Client: The target is Dynein assembly factor 5, axonemal-like, from Paramuricea clavata.

Target sequence: MAADLSCSEKETLSNILQGIQRDINCLSEDNKSTRKRAIEKISKELIKKKPPLNSGVLQECLESIIKPVLKIFSDPSEKCRELSIQIVLDASSYVQDMSAFLPYIIPTCVQRLGQQEIIETCEELRLLLLELLIALVEVCREKMVMYIDDLVKILQKTIADPFHHVKKVRC

Starting minibinder: MSIQEELKELVEKLAEKAEFFKKFRESSNGSEDAEKIIKIAIKILEEAKFILKLYIKLEKESS

Computed backbone of the complex, before any changes:
Amino acid sequence: MAADLSCSEKETLSNILQGIQRDINCLSEDNKSTRKRAIEKISKELIKKKPPLNSGVLQECLESIIKPVLKIFSDPSEKCRELSIQIVLDASSYVQDMSAFLPYIIPTCVQRLGQQEIIETCEELRLLLLELLIALVEVCREKMVMYIDDLVKILQKTIADPFHHVKKVRC
Amino acid sequence: MSIQEELKELVEKLAEKAEFFKKFRESSNGSEDAEKIIKIAIKILEEAKFILKLYIKLEKESS
Repeated sequence: MAADLSCSEKETLSNILQGIQRDINCLSEDNKSTRKRAIEKISKELIKKKPPLNSGVLQECLESIIKPVLKIFSDPSEKCRELSIQIVLDASSYVQDMSAFLPYIIPTCVQRLGQQEIIETCEELRLLLLELLIALVEVCREKMVMYIDDLVKILQKTIADPFHHVKKVRC
Repeated sequence: MSIQEELKELVEKLAEKAEFFKKFRESSNGSEDAEKIIKIAIKILEEAKFILKLYIKLEKESS
């Protein structure tokens, strides 16, 4: 993948990764404000940059950060969860091959939405995760077919039954 | 019928669609039916999104 980039693109990639290395390290810090600022800086450098990054460069950047970003989907801070989900959603429109990340993203979404118990308690973040899933299906198309059983699990267990929450509270 | 009862019916109908989709997926030839499967997935996810948006709106207005 990096071997397919031009010399100029490889230099751009190296400079970006060097510039955000501290922020990547900060994603695992105990202080939630430190994690939030790190996520915000990564978003600024990868997603909000003007002019936008070349899609192949963005692909390589995302490959480097996807695992720690996806770990933040379960962060105790609601704002950190929101920001990390938003990075992945925004990247889905710009990366060269979004399907390369499905083996990491889909299991994470199943963990957050497809469990018997309600894991993601913030309703707006459940909505944001649905928006991510829709974007993944739209962008990845036939590559999503192998993950359809996971999508059905999500629909059946958390999102398809909001009445489940009302019944449990009133018992 | 109350708005909460209408929302419950929408959720139940979506759950039925998800179960039907699961059965369809299990009986299908994935490569031959891929585009049909994807269209159904998008439709059901969009319906789930709509229902959740409605639920959020109703919860905010009732508080």

Consultant: All structures and binding effects here are computed, and only experiments could confirm them.

Client: I'm curious whether Ile44→Phe + Glu59→His leaves the target bound more firmly than the starting binder does.

Consultant: No, about as firmly, by prediction. The binder shifts pose: its residue 44 trades target Leu155 for Ile148 and Val152, while His59 finds target Leu127 and Phe163, where glutamate had no steady partner. The starting design remains the parent sequence.

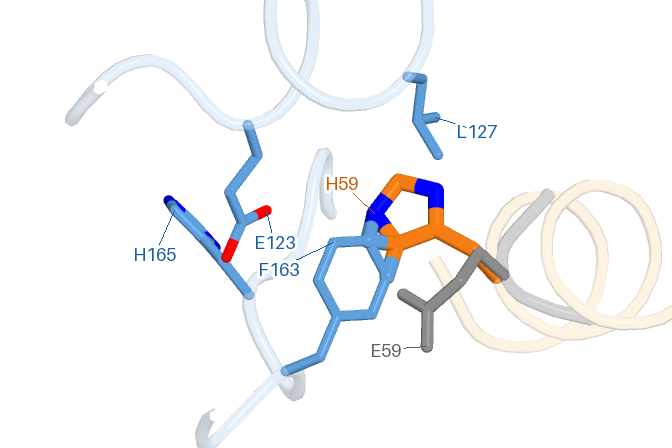
Glu59→His near target Leu127 and Phe163, with the old binder overlaid on the new pose (old side chain gray, new orange, target residues blue). Throughout, dashed lines are the polar contacts of just the one model drawn; the discussion ignores those that don't recur across predictions.

Client: After Ala41→Thr + Lys49→Pro, does the binder bind more or less avidly?

Consultant: Apparently neither; predicted binding looks unchanged. In an altered pose, Thr41 rests against target Val145 and Ile148, which alanine hardly reached. Position 49 exchanges target Leu127, Glu131 and Ile134 for Val137. Proline usually strains helices, but no net penalty shows. The parent stays.

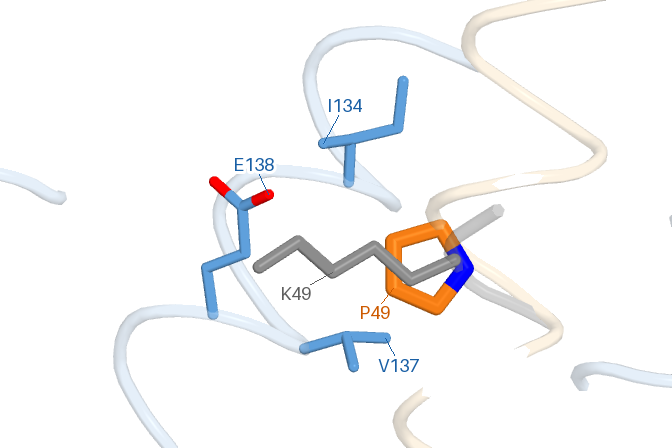
Lys49→Pro near target Ile134 and Val137, with the old binder overlaid on the new pose.

Client: Consider Ala18→Leu + Lys49→Arg. Does it raise, lower, or preserve binding?

Consultant: It raises predicted binding, and both mutations enter the parent sequence. In the binder's first helix, Leu18 fills space against target Val152, Leu155 and Gln156 that alanine only grazed. In the second, Arg49 keeps lysine's contacts and adds a salt bridge to target Glu131. Either could explain the gain.

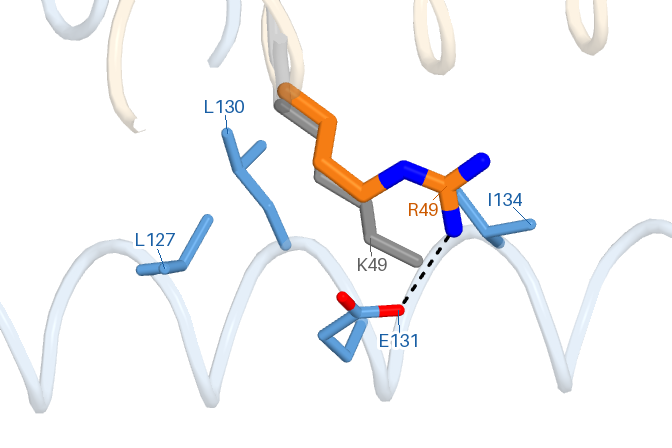
Lys49→Arg with target Leu127, Glu131 and Ile134.

Client: Could you give me your verdict on Val11→Ala + Ile42→Leu: a help, a hindrance, or neither?

Consultant: A predicted help, so both are carried forward. Ala11 keeps target Phe163 but gives up Ile159. Leu42 retains target Val137 and Glu138 and also reaches Ile134. Leucine may fit this nonpolar patch better, and both new residues favor helices, but their contributions can't be separated.

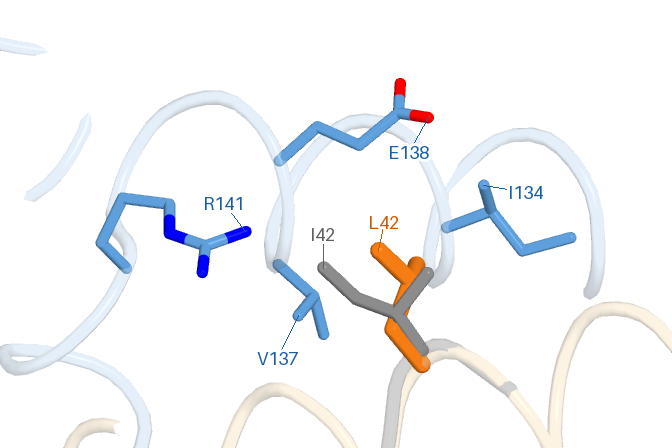
Ile42→Leu with target Ile134, Val137 and Glu138.

Client: Does Ile38→Trp + Ile44→Arg disrupt association with the target?

Consultant: Yes, predicted association is severely disrupted, and the pose changes. Trp38 loses target Arg141 and Met144, lying against Glu142 and Val145 instead. Arg44 leaves target Leu155 for Ile148. Excess bulk at 38 or charge beside a nonpolar surface could be responsible. Neither is kept.

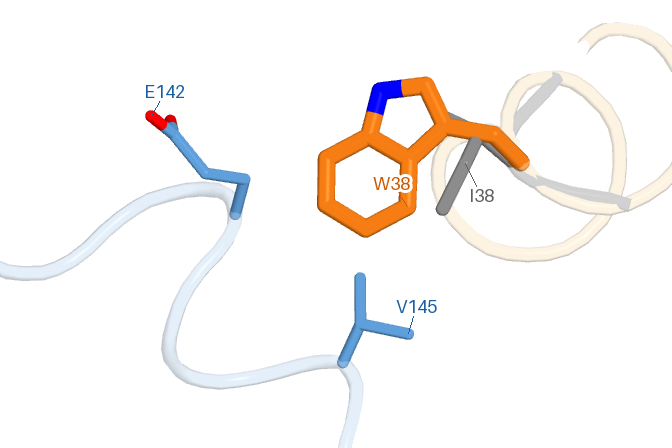
Ile38→Trp near target Glu142 and Val145, with the old binder overlaid on the new pose.

Client: Would Lys22→Gln + Arg25→Thr hold the target more firmly than the parent sequence does?

Consultant: No, just as firmly in the model, so the parent stands. Gln22 stays against target Val152 and hydrogen-bonds to Gln156, while binder Glu19 loses that bond. Thr25 keeps target Ile148 but forfeits the Asp149 salt bridge, which seems dispensable here.

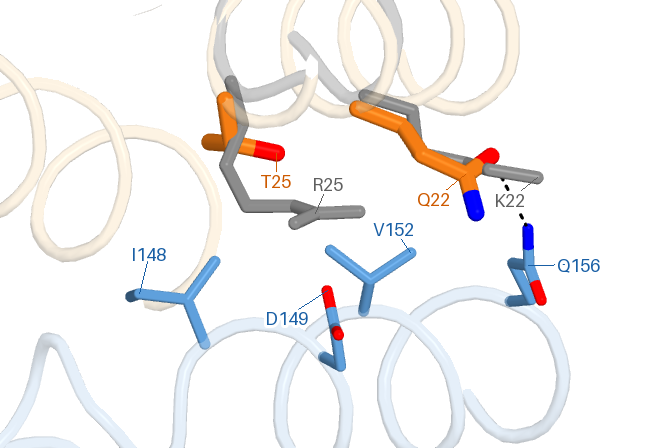
Lys22→Gln + Arg25→Thr with target Ile148, Asp149, Val152 and Gln156.

Client: With Lys22→Gln + Ile38→Val, is binding more or less avid?

Consultant: Neither, the prediction suggests. Gln22 again takes over the bond to target Gln156. The shorter Val38 keeps target Arg141 but loses Met144 and Val145, so a smaller nonpolar residue appears tolerable. The parent is unchanged.

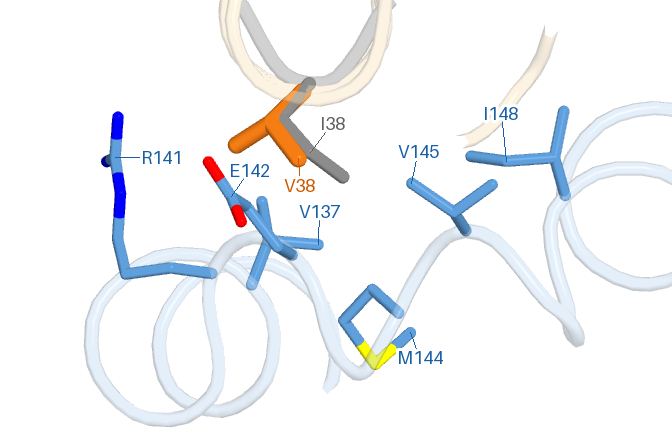
Ile38→Val with target Arg141, Met144 and Val145.

Client: Take Ile44→Glu + Glu59→Gln. Does it raise, lower, or preserve binding?

Consultant: It lowers predicted binding sharply and is dropped. In a different pose, Glu44 abandons target Leu155 and only brushes Ile148. Gln59 removes a like-charge pairing with target Glu123 and touches Leu127. Both variants with a charge at 44 fare badly, suggesting a nonpolar site, though neither isolates it.

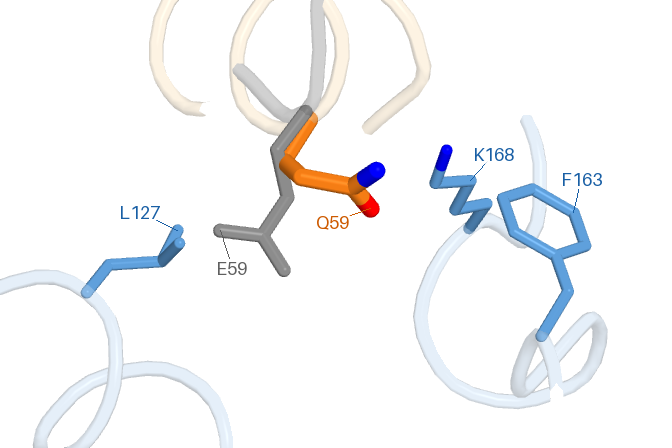
Glu59→Gln near target Leu127 and Phe163, with the old binder overlaid on the new pose.

Client: What's your verdict on Leu14→Asn + Leu42→Ser: help, hindrance, or neither?

Consultant: Neither, really, as modelled, and the parent stays. Asn14 still touches target Ile159, but Ser42 loses Ile134 and Glu138 and scarcely reaches Val137. Binder Glu46 and Arg49 pick up target Ile134 and Leu130, respectively, perhaps compensating.

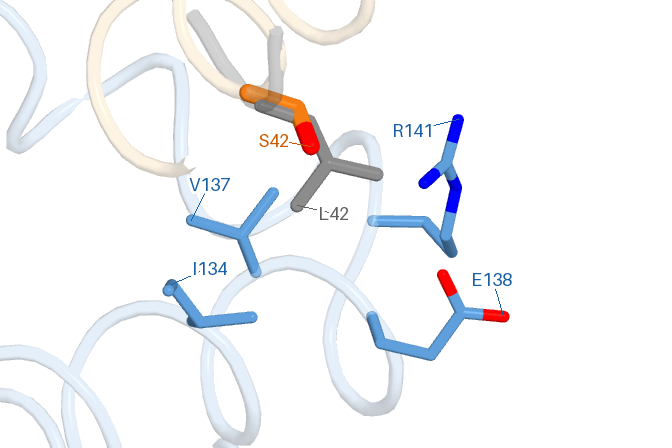
Leu42→Ser with target Ile134, Val137 and Glu138.

Client: Does Phe21→Trp + Ile56→Val disrupt the association?

Consultant: Yes, a large loss is predicted, so both are discarded. Trp21 meets target Ile148 and Val152, as phenylalanine did, while Val56 keeps Glu123 and Glu124 but loses Leu127. Binder Leu18, Leu45 and Tyr55 also shed contacts. The bigger ring may unsettle the fit, or the shorter valine may leave a gap.

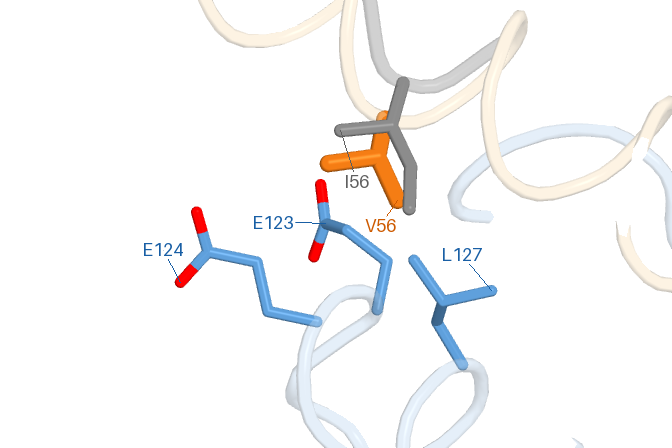
Ile56→Val with target Glu123, Glu124 and Leu127.

Client: I'd appreciate your insight on whether Leu14→His + Leu45→Phe grips more firmly than the parent sequence.

Consultant: No, less firmly, by prediction, so it isn't adopted. His14 preserves the contact with target Ile159. Phe45 adds target Leu130 and Leu151 to Leu133, Ile134 and Leu155, although binder Leu42 loses Ile134 and Glu19 its hydrogen bond. The contacts don't clearly explain the decline; touching more needn't mean fitting better.

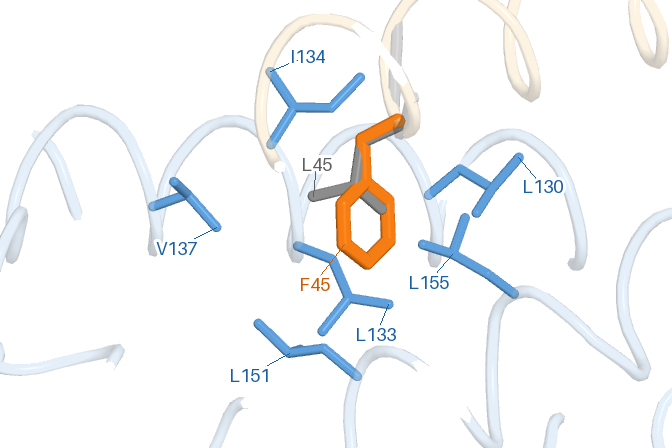
Leu45→Phe with target Leu130, Leu133, Ile134, Leu151 and Leu155.

Client: After Ile38→Thr + Leu52→Lys, does the binder bind more or less avidly?

Consultant: Far less avidly, the model suggests, and the parent stays. No reliable pose emerges, so the new contacts are unknown. Ile38 lay against target Arg141, Met144 and Val145, and Leu52 against Arg126 and Leu127. Making both sites polar may remove too much hydrophobic contact.

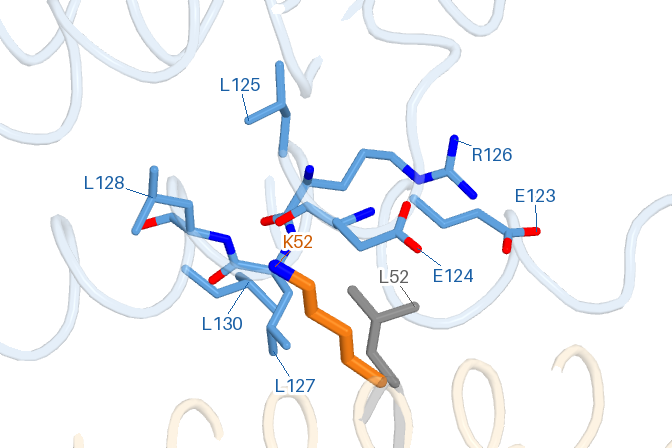
Leu52→Lys near target Arg126 and Leu127, with the variant overlaid on the parent's pose.

Client: Consider Glu19→Tyr + Glu46→Asp. Is binding raised, lowered, or preserved?

Consultant: Preserved, in the prediction, leaving the parent in place. Tyr19 gives up the hydrogen bond to target Gln156 and finds no lasting partner. Asp46 no longer sits close to the like-charged target Glu138 and only skims Ile134. These effects may be small or may cancel.

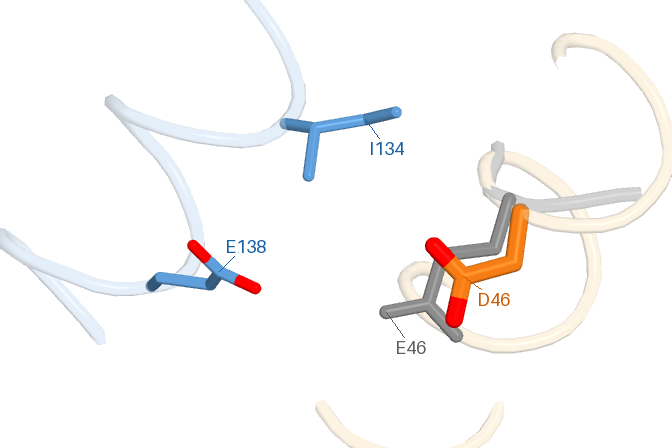
Glu46→Asp with target Ile134 and Glu138.

Client: Would you call Ala48→Asp + Arg49→Asn a help, a hindrance, or neither?

Consultant: A major predicted hindrance, with no dependable pose, so neither is kept. Ala48 sat at the edge of target Leu130, Leu155 and Ile159, where aspartate would probably bury a charge. Asparagine also lacks the charge and reach behind Arg49's salt bridge to target Glu131.

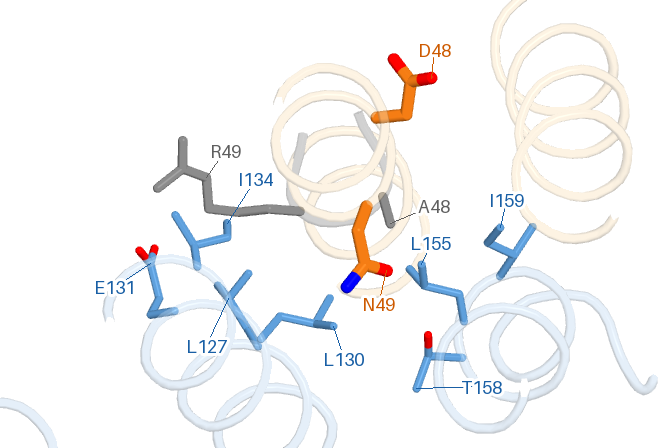
Ala48→Asp + Arg49→Asn near target Leu130, Glu131, Leu155 and Ile159, with the variant overlaid on the parent's pose.

Client: Does Leu18→Ile + Leu52→Tyr disrupt association?

Consultant: No, predicted association is essentially unaffected, and the parent remains. Ile18 keeps target Leu155 and Gln156 but loses Val152. Tyr52 extends beyond target Arg126 and Leu127 to Leu130, Thr158 and Pro162, hydrogen-bonding to Arg126 and the Thr158 backbone. Binder Tyr55 loses its bond to the target Pro162 backbone, possibly offsetting those additions.

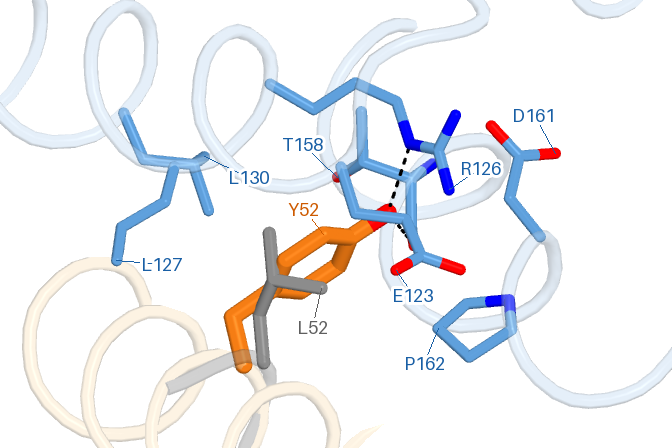
Leu52→Tyr with target Arg126, Leu130, Thr158 and Pro162.

Client: I'm curious whether Ala15→Val + Leu52→Arg binds more firmly than the parent sequence.

Consultant: No, about as firmly, as computed, so it isn't adopted. Val15 makes fuller contact with target Ile159. Arg52 forms salt bridges to target Glu123 and Asp161 and a hydrogen bond to the Thr158 backbone, but sits near the like-charged Arg126. Positive charge at 52 alone therefore seems insufficient to explain the lysine variant's loss.

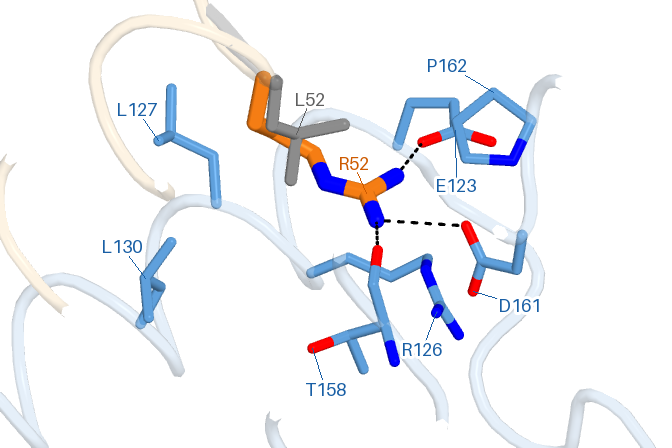
Leu52→Arg with target Glu123, Arg126, Thr158 and Asp161.

Client: After Ile38→Leu + Lys53→Glu, is binding more or less avid?

Consultant: Apparently neither; the prediction hardly moves, and the parent stays. Leu38 reproduces isoleucine's contacts with target Arg141, Met144 and Val145. Glu53 touches target Leu127 as lysine did, suggesting that its carbon stem matters more than its charge.

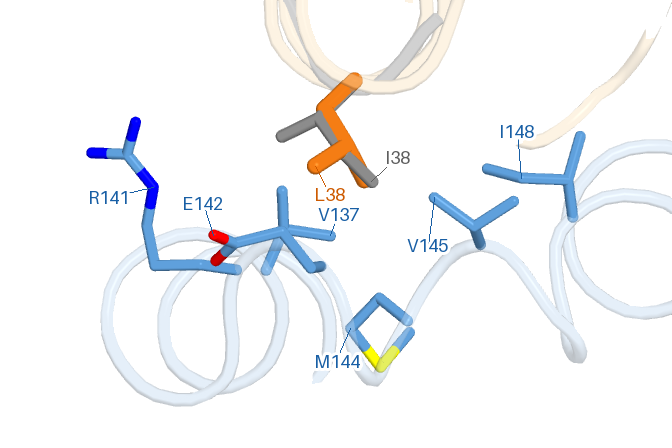
Ile38→Leu with target Arg141, Met144 and Val145.

Client: Which design comes out best overall?

Consultant: The one carrying Val11→Ala + Ala18→Leu + Ile42→Leu + Lys49→Arg. It is predicted to bind better than the starting design, with a confidently modelled interface.

Final sequence: MSIQEELKELAEKLAEKLEFFKKFRESSNGSEDAEKIIKIALKILEEARFILKLYIKLEKESS

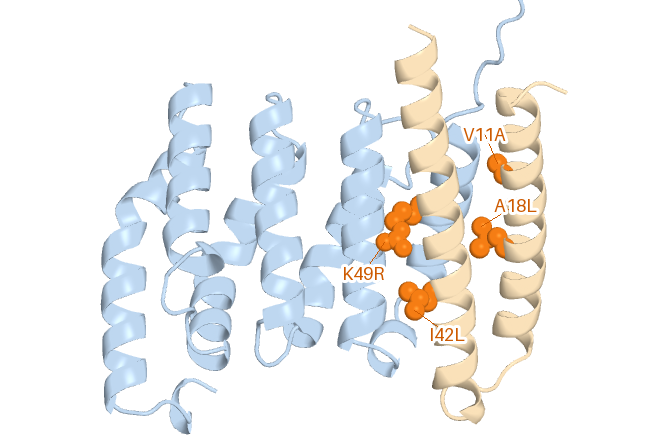
The whole final complex, target pale blue and binder pale orange, with side chains that differ from the start as orange spheres.

Client: What does this target want from a binder?

Consultant: The predictions favor two helices covering its nonpolar surface, from Leu127 through Ile134 and Ile148 to Leu155 and Phe163, with salt bridges alongside. Because mutations came in pairs, each preference is an inference.

On the binder's first helix, they favor alanine at 11, leucine or isoleucine at 18 and phenylalanine at 21. On the second, they favor a medium aliphatic residue at 38, a nonpolar one at 44, leucine at 42 and 45, alanine at 48 and isoleucine at 56. Arginine at 49 suits target Glu131, and 52 accepts leucine, tyrosine or arginine. Binder positions 19, 22, 25, 46 and 53 look forgiving.

The predictions argue against charge at 44 or 48, larger rings at 21, 38 or 45, and making 38 and 52 polar together.